A minibinder against a bacterial restriction endonuclease

The binder covers a surface where helices of the target, a restriction endonuclease from Pseudomonadota, meet several loops. The helices offer mostly nonpolar and aromatic side chains, while the loops add polar groups and exposed backbone. All structures and binding effects described here come from computation, with none measured.

Target sequence: MLNQSKKSKRQKTKDNVKEIQNEIRKSLVDRESLQQQLYSLLPFVGTQQGGYDFEKWFYEALDYSDIQSRTPYKVDGRQIDGSLTIDGTTYLVELKFTKNQTGSEVIDSFKAKIDKMADNTMGIFVSMSGYSSQAIKEASGRRTTLLLLESSHLFTFLQGIESLKDIIRRSRRHVS

Starting binder, 66 residues: MSLMDEFYNKFPQFRDDDDSDLPSYELIEFIVFFFKDQGATPEQIREFRREYRRRRREFERRRRRR

A model of the two together, with the target as the first chain:
């Protein structure tokens, strides 16, 4: 009786450790593949296909990071914007994969889209080439509902220095 | 072959330097990370950054004449 119970507990503990080790191994490999995938997109910066592939890449990075997300999709002929959810907050997602910094006009347009959503909806913009000084100024307005990410945030994530979830949480604290 | 030559070979979209095509500092720094992962030396990286800054100054001079 006791030997049976003791053996069963040991086997259950072994199974848990093995499962945890497998999840760590999968996570490490996936991060390296995400880095190589982004590198492979660099020659296509500024192209329509590059922009589409960068968006796809970012949602794969969200899935890897266990961040609840919904890619853009169509229903009844309507296109629904992509989003992610962290700590009960939903963020509309917009991405830019161009040669030049994202300007204030683009940021203003995205802010207007956010303003049309429910009161507690925020936004995340991800620009590979960063933002002009004026764009940062516009995003830092009186009531900030928008987080700005760029290539250094993505590098920090891909190098394993900080999780994508914690980068977004940290960015939220600085603007809220 | 210099790292700047390799840059233009891998990213030909940047070869013709008008205002709309000059890569941002943020993008350049990410490309630097890529080159480091490919084995570029610190000296090669310093030269690459120096050449990028030179081209940006040249670009800004051309814009000011117009």
């Amino acid at each position: 009786m006791l030997n049976q119970s003791k053996k069963s507990k040991r086997q259950k503990t072994k199974d848990n450790v093995k499962e945890i080790q497998n999840e760590i191994r999968k996570s490490l490999v996936d991060r390296e593949s995400l880095q190589q995938q982004l590198y492979s997109l660099l020659p296509f910066v500024g192209t329509q296909q590059g922009g589409y592939d960068f968006e796809k890449w970012f949602y794969e990075a969200l899935d890897y990071s266990d961040i609840q997300s919904r890619t853009p999709y169509k229903v009844d002929g309507r296109q629904i914007d992509g989003s992610l959810t962290i700590d009960g907050t939903t963020y509309l997602v917009e991405l830019k994969f161009t040669k030049n910094q994202t300007g204030s006009e683009v940021i203003d347009s995205f802010k207007a889209k956010i303003d049309k959503m429910a009161d507690n909806t925020m936004g995340i913009f991800v620009s590979m080439s960063g933002y002009s000084s004026q764009a940062i100024k516009e995003a830092s307005g009186r009531r900030t509902t928008l987080l700005l990410l760029e290539s250094s945030h993505l590098f920090t994530f891909l190098q394993g220095i900080e999780s994508l979830k914690d980068i977004i949480r940290r960015s939220r604290r600085h603007v809220s | 072959m210099s790292l700047m030559d390799e840059f233009y070979n891998k990213f030909p979209q940047f070869r013709d330097d008008d205002d709309s095509d000059l890569p941002s500092y943020e993008l350049i720094e990410f490309i630097v990370f890529f080159f480091k992962d490919q084995g570029a030396t610190p000296e090669q990286i310093r030269e690459f950054r120096r050449e990028y800054r030179r081209r940006r100054r040249e670009f800004e001079r051309r814009r000011r004449r117009r």

The binder meets this surface with its second helix and the preceding loop. Each trial mutates the binder and is compared with the baseline, the best design so far.

The first trial is Phe11Leu/Phe30Trp/Asp37Val. Phe11 rests on the target's Leu42 and Pro43, Phe30 sits among its Leu38, Tyr39, Leu42, Met128, Ser151 and Phe155, and Asp37 hydrogen-bonds to its Gln35 and Tyr39. The variant is expected to be a much weaker binder and cannot be placed reliably. Tryptophan may crowd the pocket, though the other mutations could share the blame.

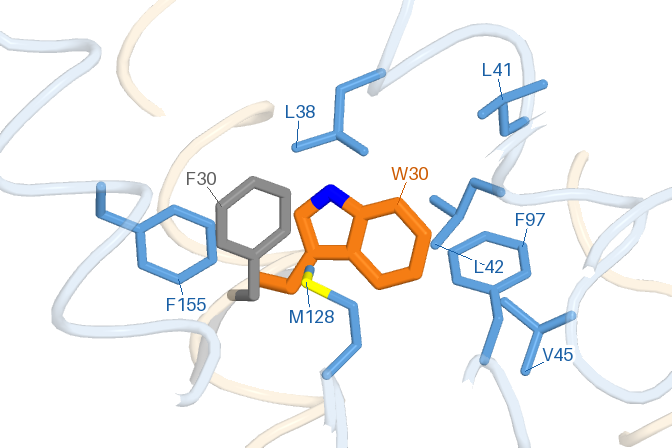
Phe30Trp near the target's Leu38, Leu42, Met128 and Phe155, with the old side chain gray, the new one orange and target residues blue. In every panel, a dashed line is a polar contact in that particular model; the text goes by what most predictions agree on, which may be fewer bonds.

Gln13Asn shortens a loop residue that hydrogen-bonds to the target backbone at Leu42 and Pro43. Predicted binding is essentially unchanged, and the baseline stands. Asparagine bonds to the backbone of Pro43 and Val45 instead, apparently an even exchange.

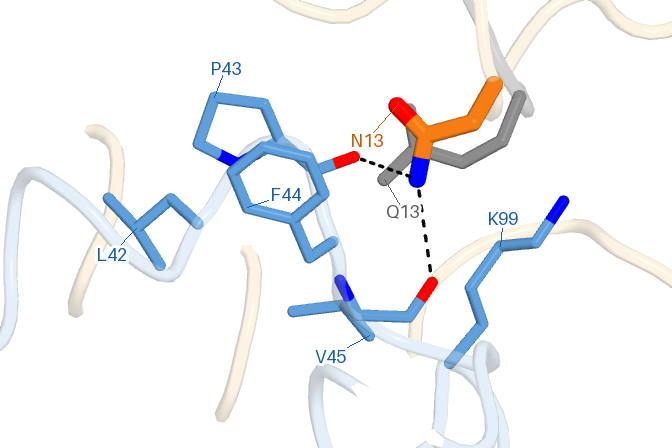
Gln13Asn beside the target's Leu42, Pro43 and Val45.

Phe11Met/Gln13Glu/Asp21Lys alters two loop residues on the target's Leu42 and Pro43, and one that grazes its Lys99 and Asn100. A much weaker binder is expected, with no dependable pose. Glutamate cannot donate hydrogen bonds to backbone carbonyls, and Lys21 might repel the target's Lys99, but neither effect is isolated.

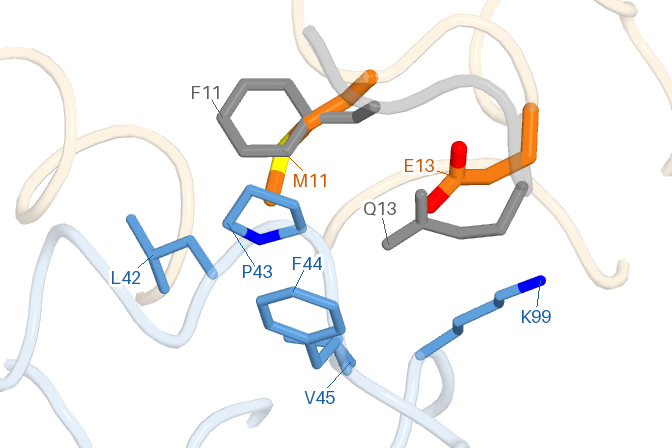
Gln13Glu and Phe11Met near the target's Leu42, Pro43 and Lys99.

In Ser24Pro/Glu26Arg/Thr41Ser, Ser24 starts out hydrogen-bonded to the backbone of the target's Lys99 and Ser129, Glu26 bonds to its Gln101, and Thr41 has no steady contact. This design is expected to bind far more weakly. Arg26 forms a salt bridge with the target's Glu150, but Pro24 loses both of serine's bonds. Proline lacks a backbone NH and a hydroxyl, making it the likeliest cause.

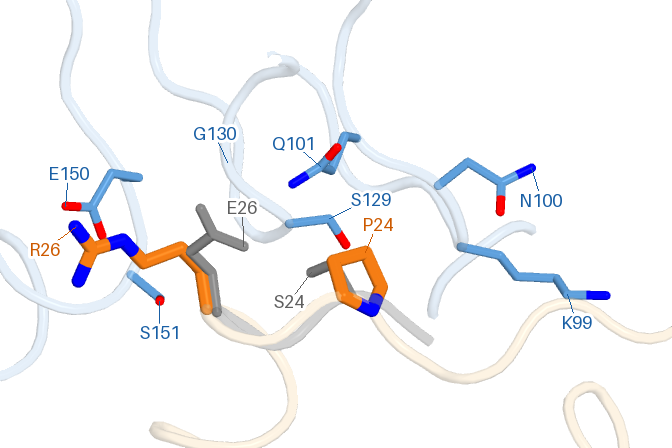
Glu26Arg and Ser24Pro among the target's Lys99, Gln101, Ser129 and Glu150.

Asp21Glu lengthens the acid that brushes the target's Lys99 and Asn100. The prediction hardly moves, so the mutation is dropped. Glutamate reaches Asn100, a peripheral contact that seems to add little.

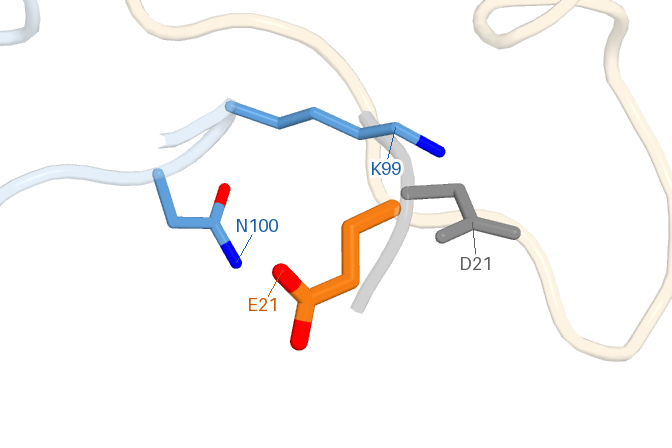
Asp21Glu beside the target's Lys99 and Asn100.

Next comes Phe14Leu/Phe34Tyr. Phe14, in the loop, lies against the target's Lys99, and Phe34, on the helix, against its Tyr39 and Leu42. The pair is expected to give a stronger binder and becomes the baseline. Leu14 touches the target's Val45 and Lys99, while Tyr34 keeps Tyr39. The binder's Arg15 and Asp21 gain backbone hydrogen bonds to Lys99, and its Pro23 packs there too. Smaller leucine may let the loop settle around that lysine, though tyrosine could also contribute.

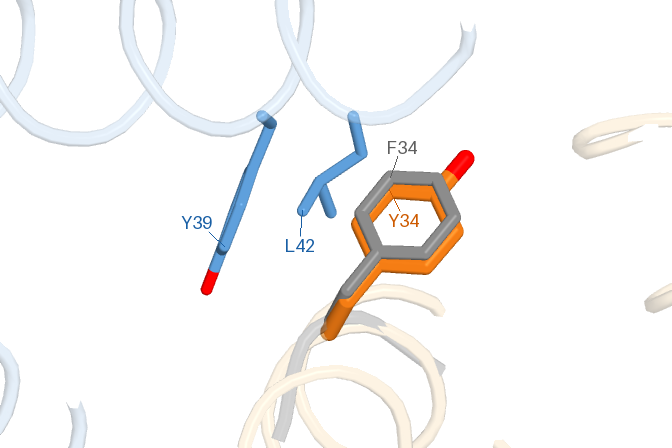
Phe34Tyr next to the target's Tyr39 and Leu42.

Phe11Met/Arg15Asp/Asp37Tyr changes residues touching the target's Leu42 and Pro43, Lys99, and Tyr39, respectively. The result is expected to be a weaker binder. Met11 keeps its partners and Tyr37 hydrogen-bonds to the target's Glu32 and Gln36, but Asp15 loses contact with Lys99. The new bonds apparently do not offset whatever the set costs.

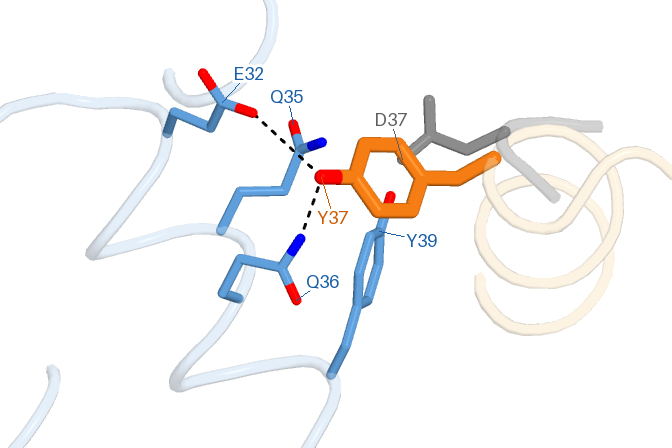
Asp37Tyr with the target's Glu32, Gln35, Gln36 and Tyr39.

Leu14Phe/Phe30Met/Tyr34Phe restores the two original phenylalanines, beside the target's Lys99 and Tyr39, and replaces the ring in its nonpolar pocket. Expected binding falls sharply. Met30 misses the target's Tyr39 and Met128, and binder residues 15, 21 and 23 let go of Lys99. Both a less completely filled pocket and a rearranged loop probably matter.

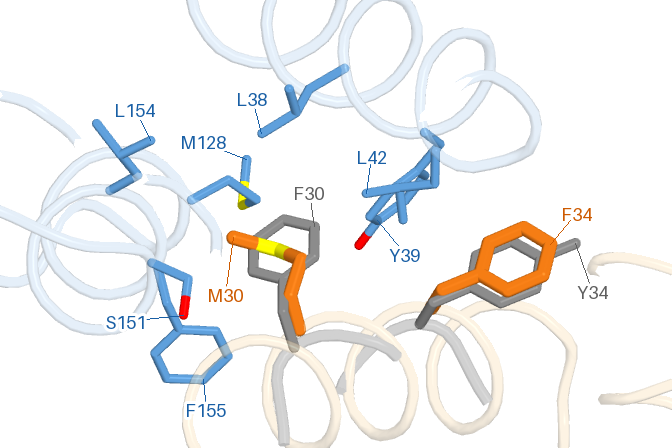
Phe30Met and Tyr34Phe with the target's Leu38, Tyr39, Leu42, Met128 and Phe155.

Phe11Trp/Leu27Ser enlarges the ring on the target's Leu42 and Pro43 and shrinks a helix residue resting on its Ser129. This variant is expected to be a far weaker binder, and its position is uncertain. Serine may leave a gap beside Phe30, or tryptophan may fit poorly.

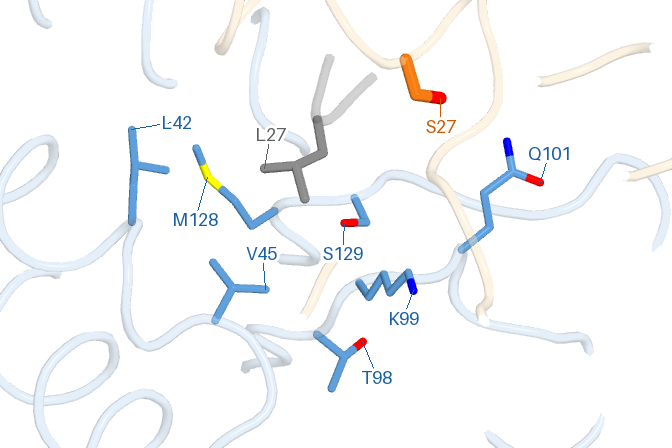
Leu27Ser, overlaid on the baseline pose, near the target's Val45, Met128 and Ser129.

Phe11Met is then tried alone, replacing the ring over the target's Leu42 and Pro43. Binding is predicted to stay about level, and Phe11 remains. Methionine holds only Leu42, suggesting that a flexible nonpolar chain suffices and that the earlier losses involving it arose from its companion mutations.

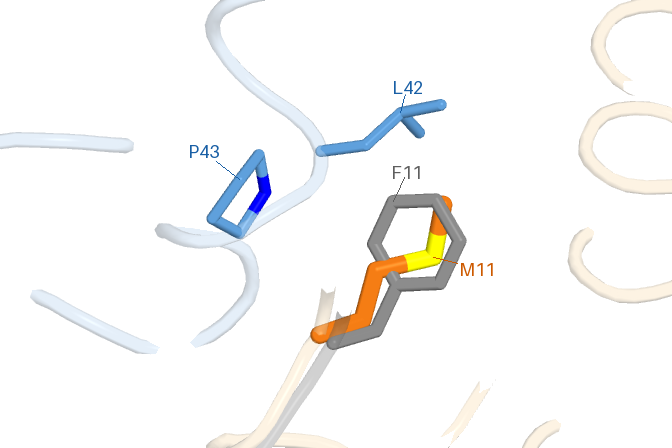
Phe11Met against the target's Leu42 and Pro43.

Glu26Lys/Phe30Leu reverses the charge of the residue bonded to the target's Gln101 and again changes the pocket ring. The expectation is a much weaker binder. Lys26 pairs with the target's Glu150, but Leu30 loses Leu38, Tyr39 and Ser151. As with methionine, a smaller side chain seems unable to span the pocket.

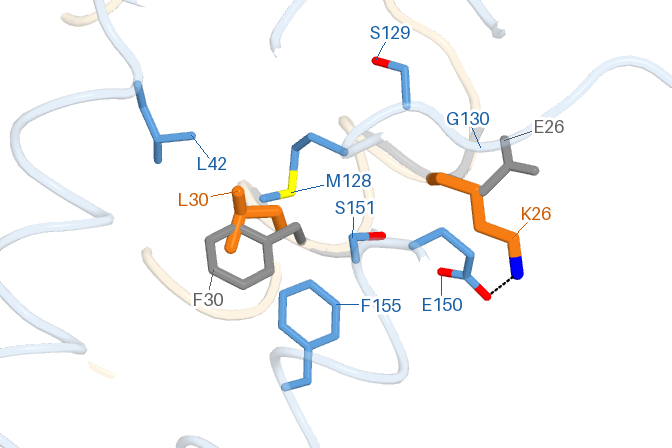
Glu26Lys and Phe30Leu with the target's Leu42, Met128, Glu150 and Phe155.

Leu14Phe/Phe33Ala alters the loop residue on the target's Val45 and Lys99 and the helix residue on its Phe155. It is expected to yield a weaker binder. Ala33 still touches Phe155, but binder residues 15, 21 and 23 again leave Lys99. Since Tyr34 is present this time, the loop's arrangement appears to depend on Leu14.

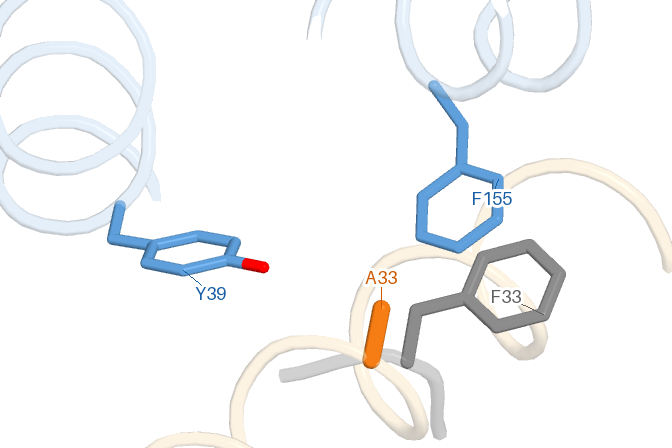
Phe33Ala near the target's Tyr39 and Phe155.

Ser24Asn/Asp37Asn puts amides in place of the serine bonded to the target's Lys99 and Ser129 and the acid lying on its Tyr39. A far weaker binder is expected, without a trustworthy pose. Asparagine may be too large for serine's niche, although the charge lost at position 37 could matter too.

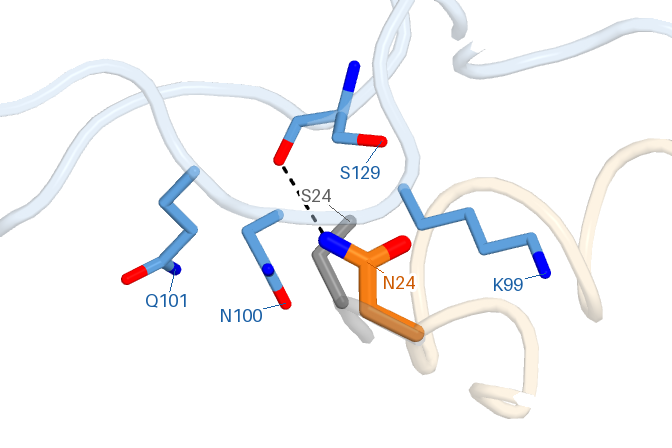
Ser24Asn among the target's Lys99, Asn100, Gln101 and Ser129.

Gln13Asn returns on the current baseline, where glutamine only skims the target's Pro43, Val45, Thr47 and Lys99. Now the variant is expected to be a stronger binder, and it is carried forward. Asn13 hydrogen-bonds to the target backbone at Leu42, Pro43 and Val45. Earlier it merely traded bonds with glutamine; in the rearranged loop it supplies missing ones, which likely explains the difference.

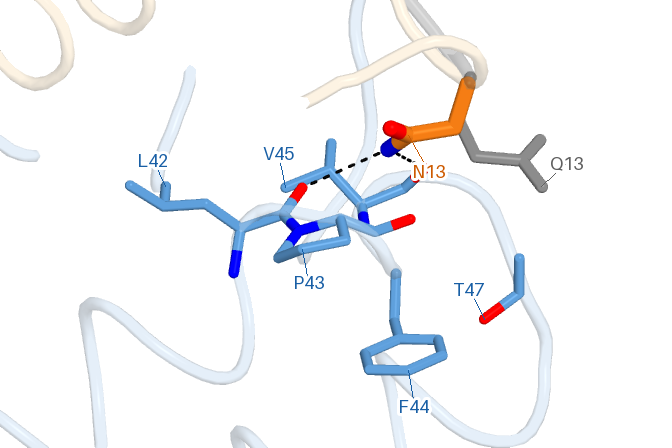
Gln13Asn alongside the target's Leu42, Pro43, Phe44 and Val45.

Ser20Ala/Glu26Arg/Phe33Glu involves a serine grazing the target's Lys99, the glutamate bonded to its Gln101, and a ring touching its Gln35, Tyr39, Phe155 and Gln159. No clear change in binding is predicted, and none of the mutations is kept. Ala20 remains marginal, Arg26 bridges to the target's Glu150, and Glu33 retains only Phe155. Gains and losses may cancel, but tolerance of arginine here points again to Pro24 as the earlier problem.

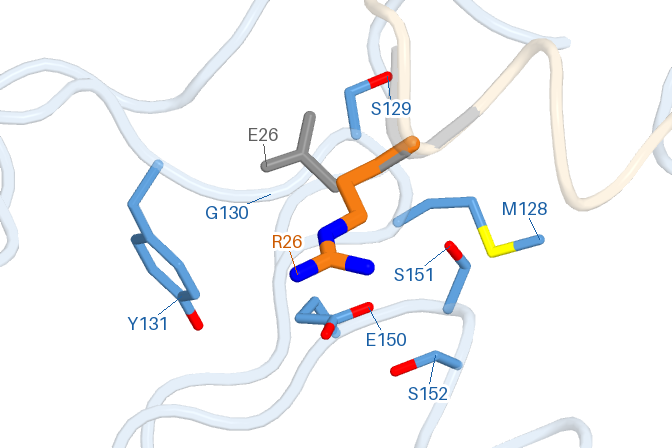
Glu26Arg near the target's Ser129, Gly130, Glu150 and Ser151.

Asp21Glu is also repeated, now with aspartate bonded through its backbone to the target's Lys99 and touching Asn100. The variant is expected to bind about as well as the baseline, which stays. Glutamate keeps only Asn100, so the bond to Lys99 seems dispensable on its own.

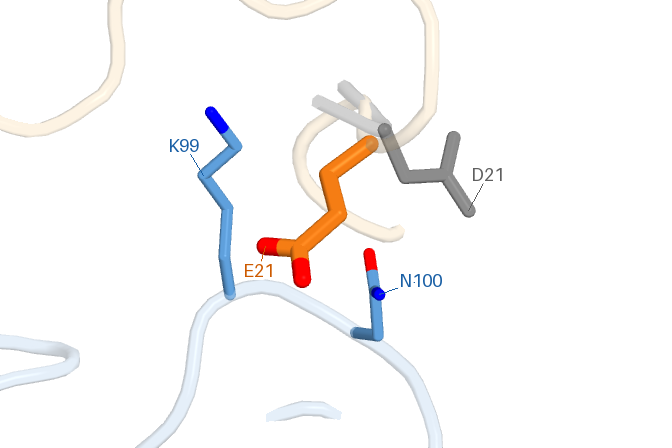
Asp21Glu with the target's Lys99 and Asn100.

Lys10Arg/Glu26Pro/Arg56Lys changes a first-helix residue that brushes the target's Pro43, the glutamate bonded to its Gln101, and a third-helix residue without steady contact. Together they are expected to make a stronger binder, and all enter the baseline. Arg10 and Lys56 add no contacts. Pro26 gives up Gln101 but stays on the target's Ser129 and Gly130, with a backbone bond to Ser151. The contacts do not explain the gain; proline may stiffen the start of the helix or remove repulsion from the target's Glu150.

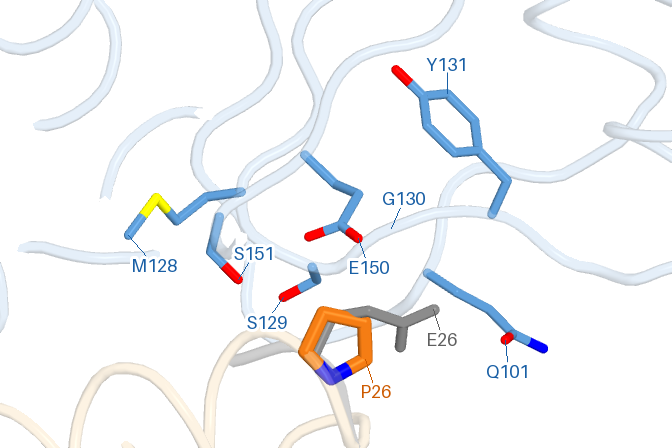
Glu26Pro beside the target's Gln101, Ser129, Gly130, Glu150 and Ser151.

Leu27Val/Tyr34Phe/Asp37Met runs along the helix, where Leu27 rests on the target's Met128 and Ser129, Tyr34 on its Tyr39, and Asp37 bonds to its Gln35 and Tyr39. This combination is expected to be a much weaker binder, and no reliable pose emerges. Valine is shorter and less suited to helices, and methionine lacks aspartate's carboxylate, so either could be responsible.

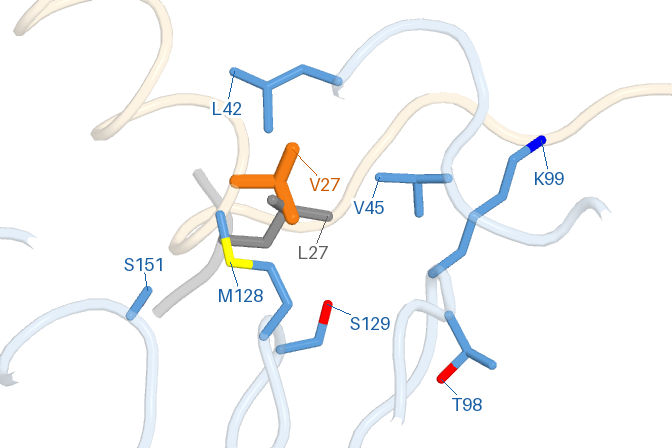
Leu27Val near the target's Val45, Met128 and Ser129.

The best design therefore carries Lys10Arg/Gln13Asn/Phe14Leu/Glu26Pro/Phe34Tyr/Arg56Lys. It is expected to be a far stronger binder than the starting design, and its interface is modelled with confidence.

Final sequence: MSLMDEFYNRFPNLRDDDDSDLPSYPLIEFIVFYFKDQGATPEQIREFRREYRRRKREFERRRRRR

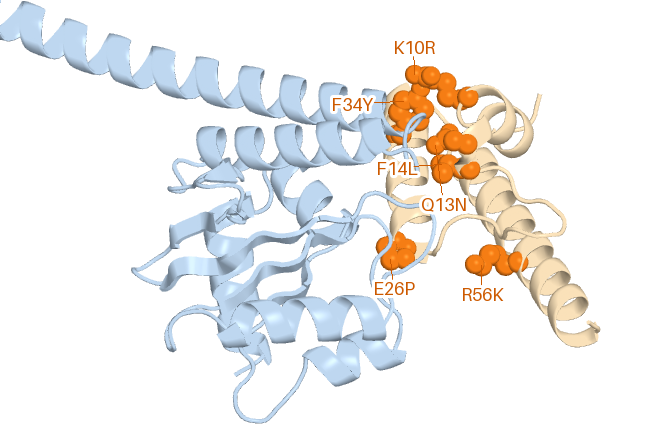
The final complex, with the target pale blue, the binder pale orange and side chains that differ from the start as orange spheres.

On the binder's helix, the predictions favor phenylalanine at position 30, filling the pocket around the target's Leu38, Tyr39, Leu42, Met128 and Phe155. It is supported by Leu27, by Tyr34 against the target's Tyr39, and by Asp37 bonding to its Gln35 and Tyr39. Proline suits position 26, where salt bridges to the target's Glu150 bring no evident net benefit.

In the binder's loop, they favor a nonpolar residue at 11, a short amide at 13 to bond with the target backbone, leucine at 14 so the loop can close around the target's Lys99, and a small hydrogen-bonding serine at 24. Substitutions to avoid are those that resize Phe30, shorten Leu27, restore Phe14 or replace Ser24 or Asp37. Each accompanies weaker predicted binding, though always alongside other mutations, so their individual costs remain uncertain.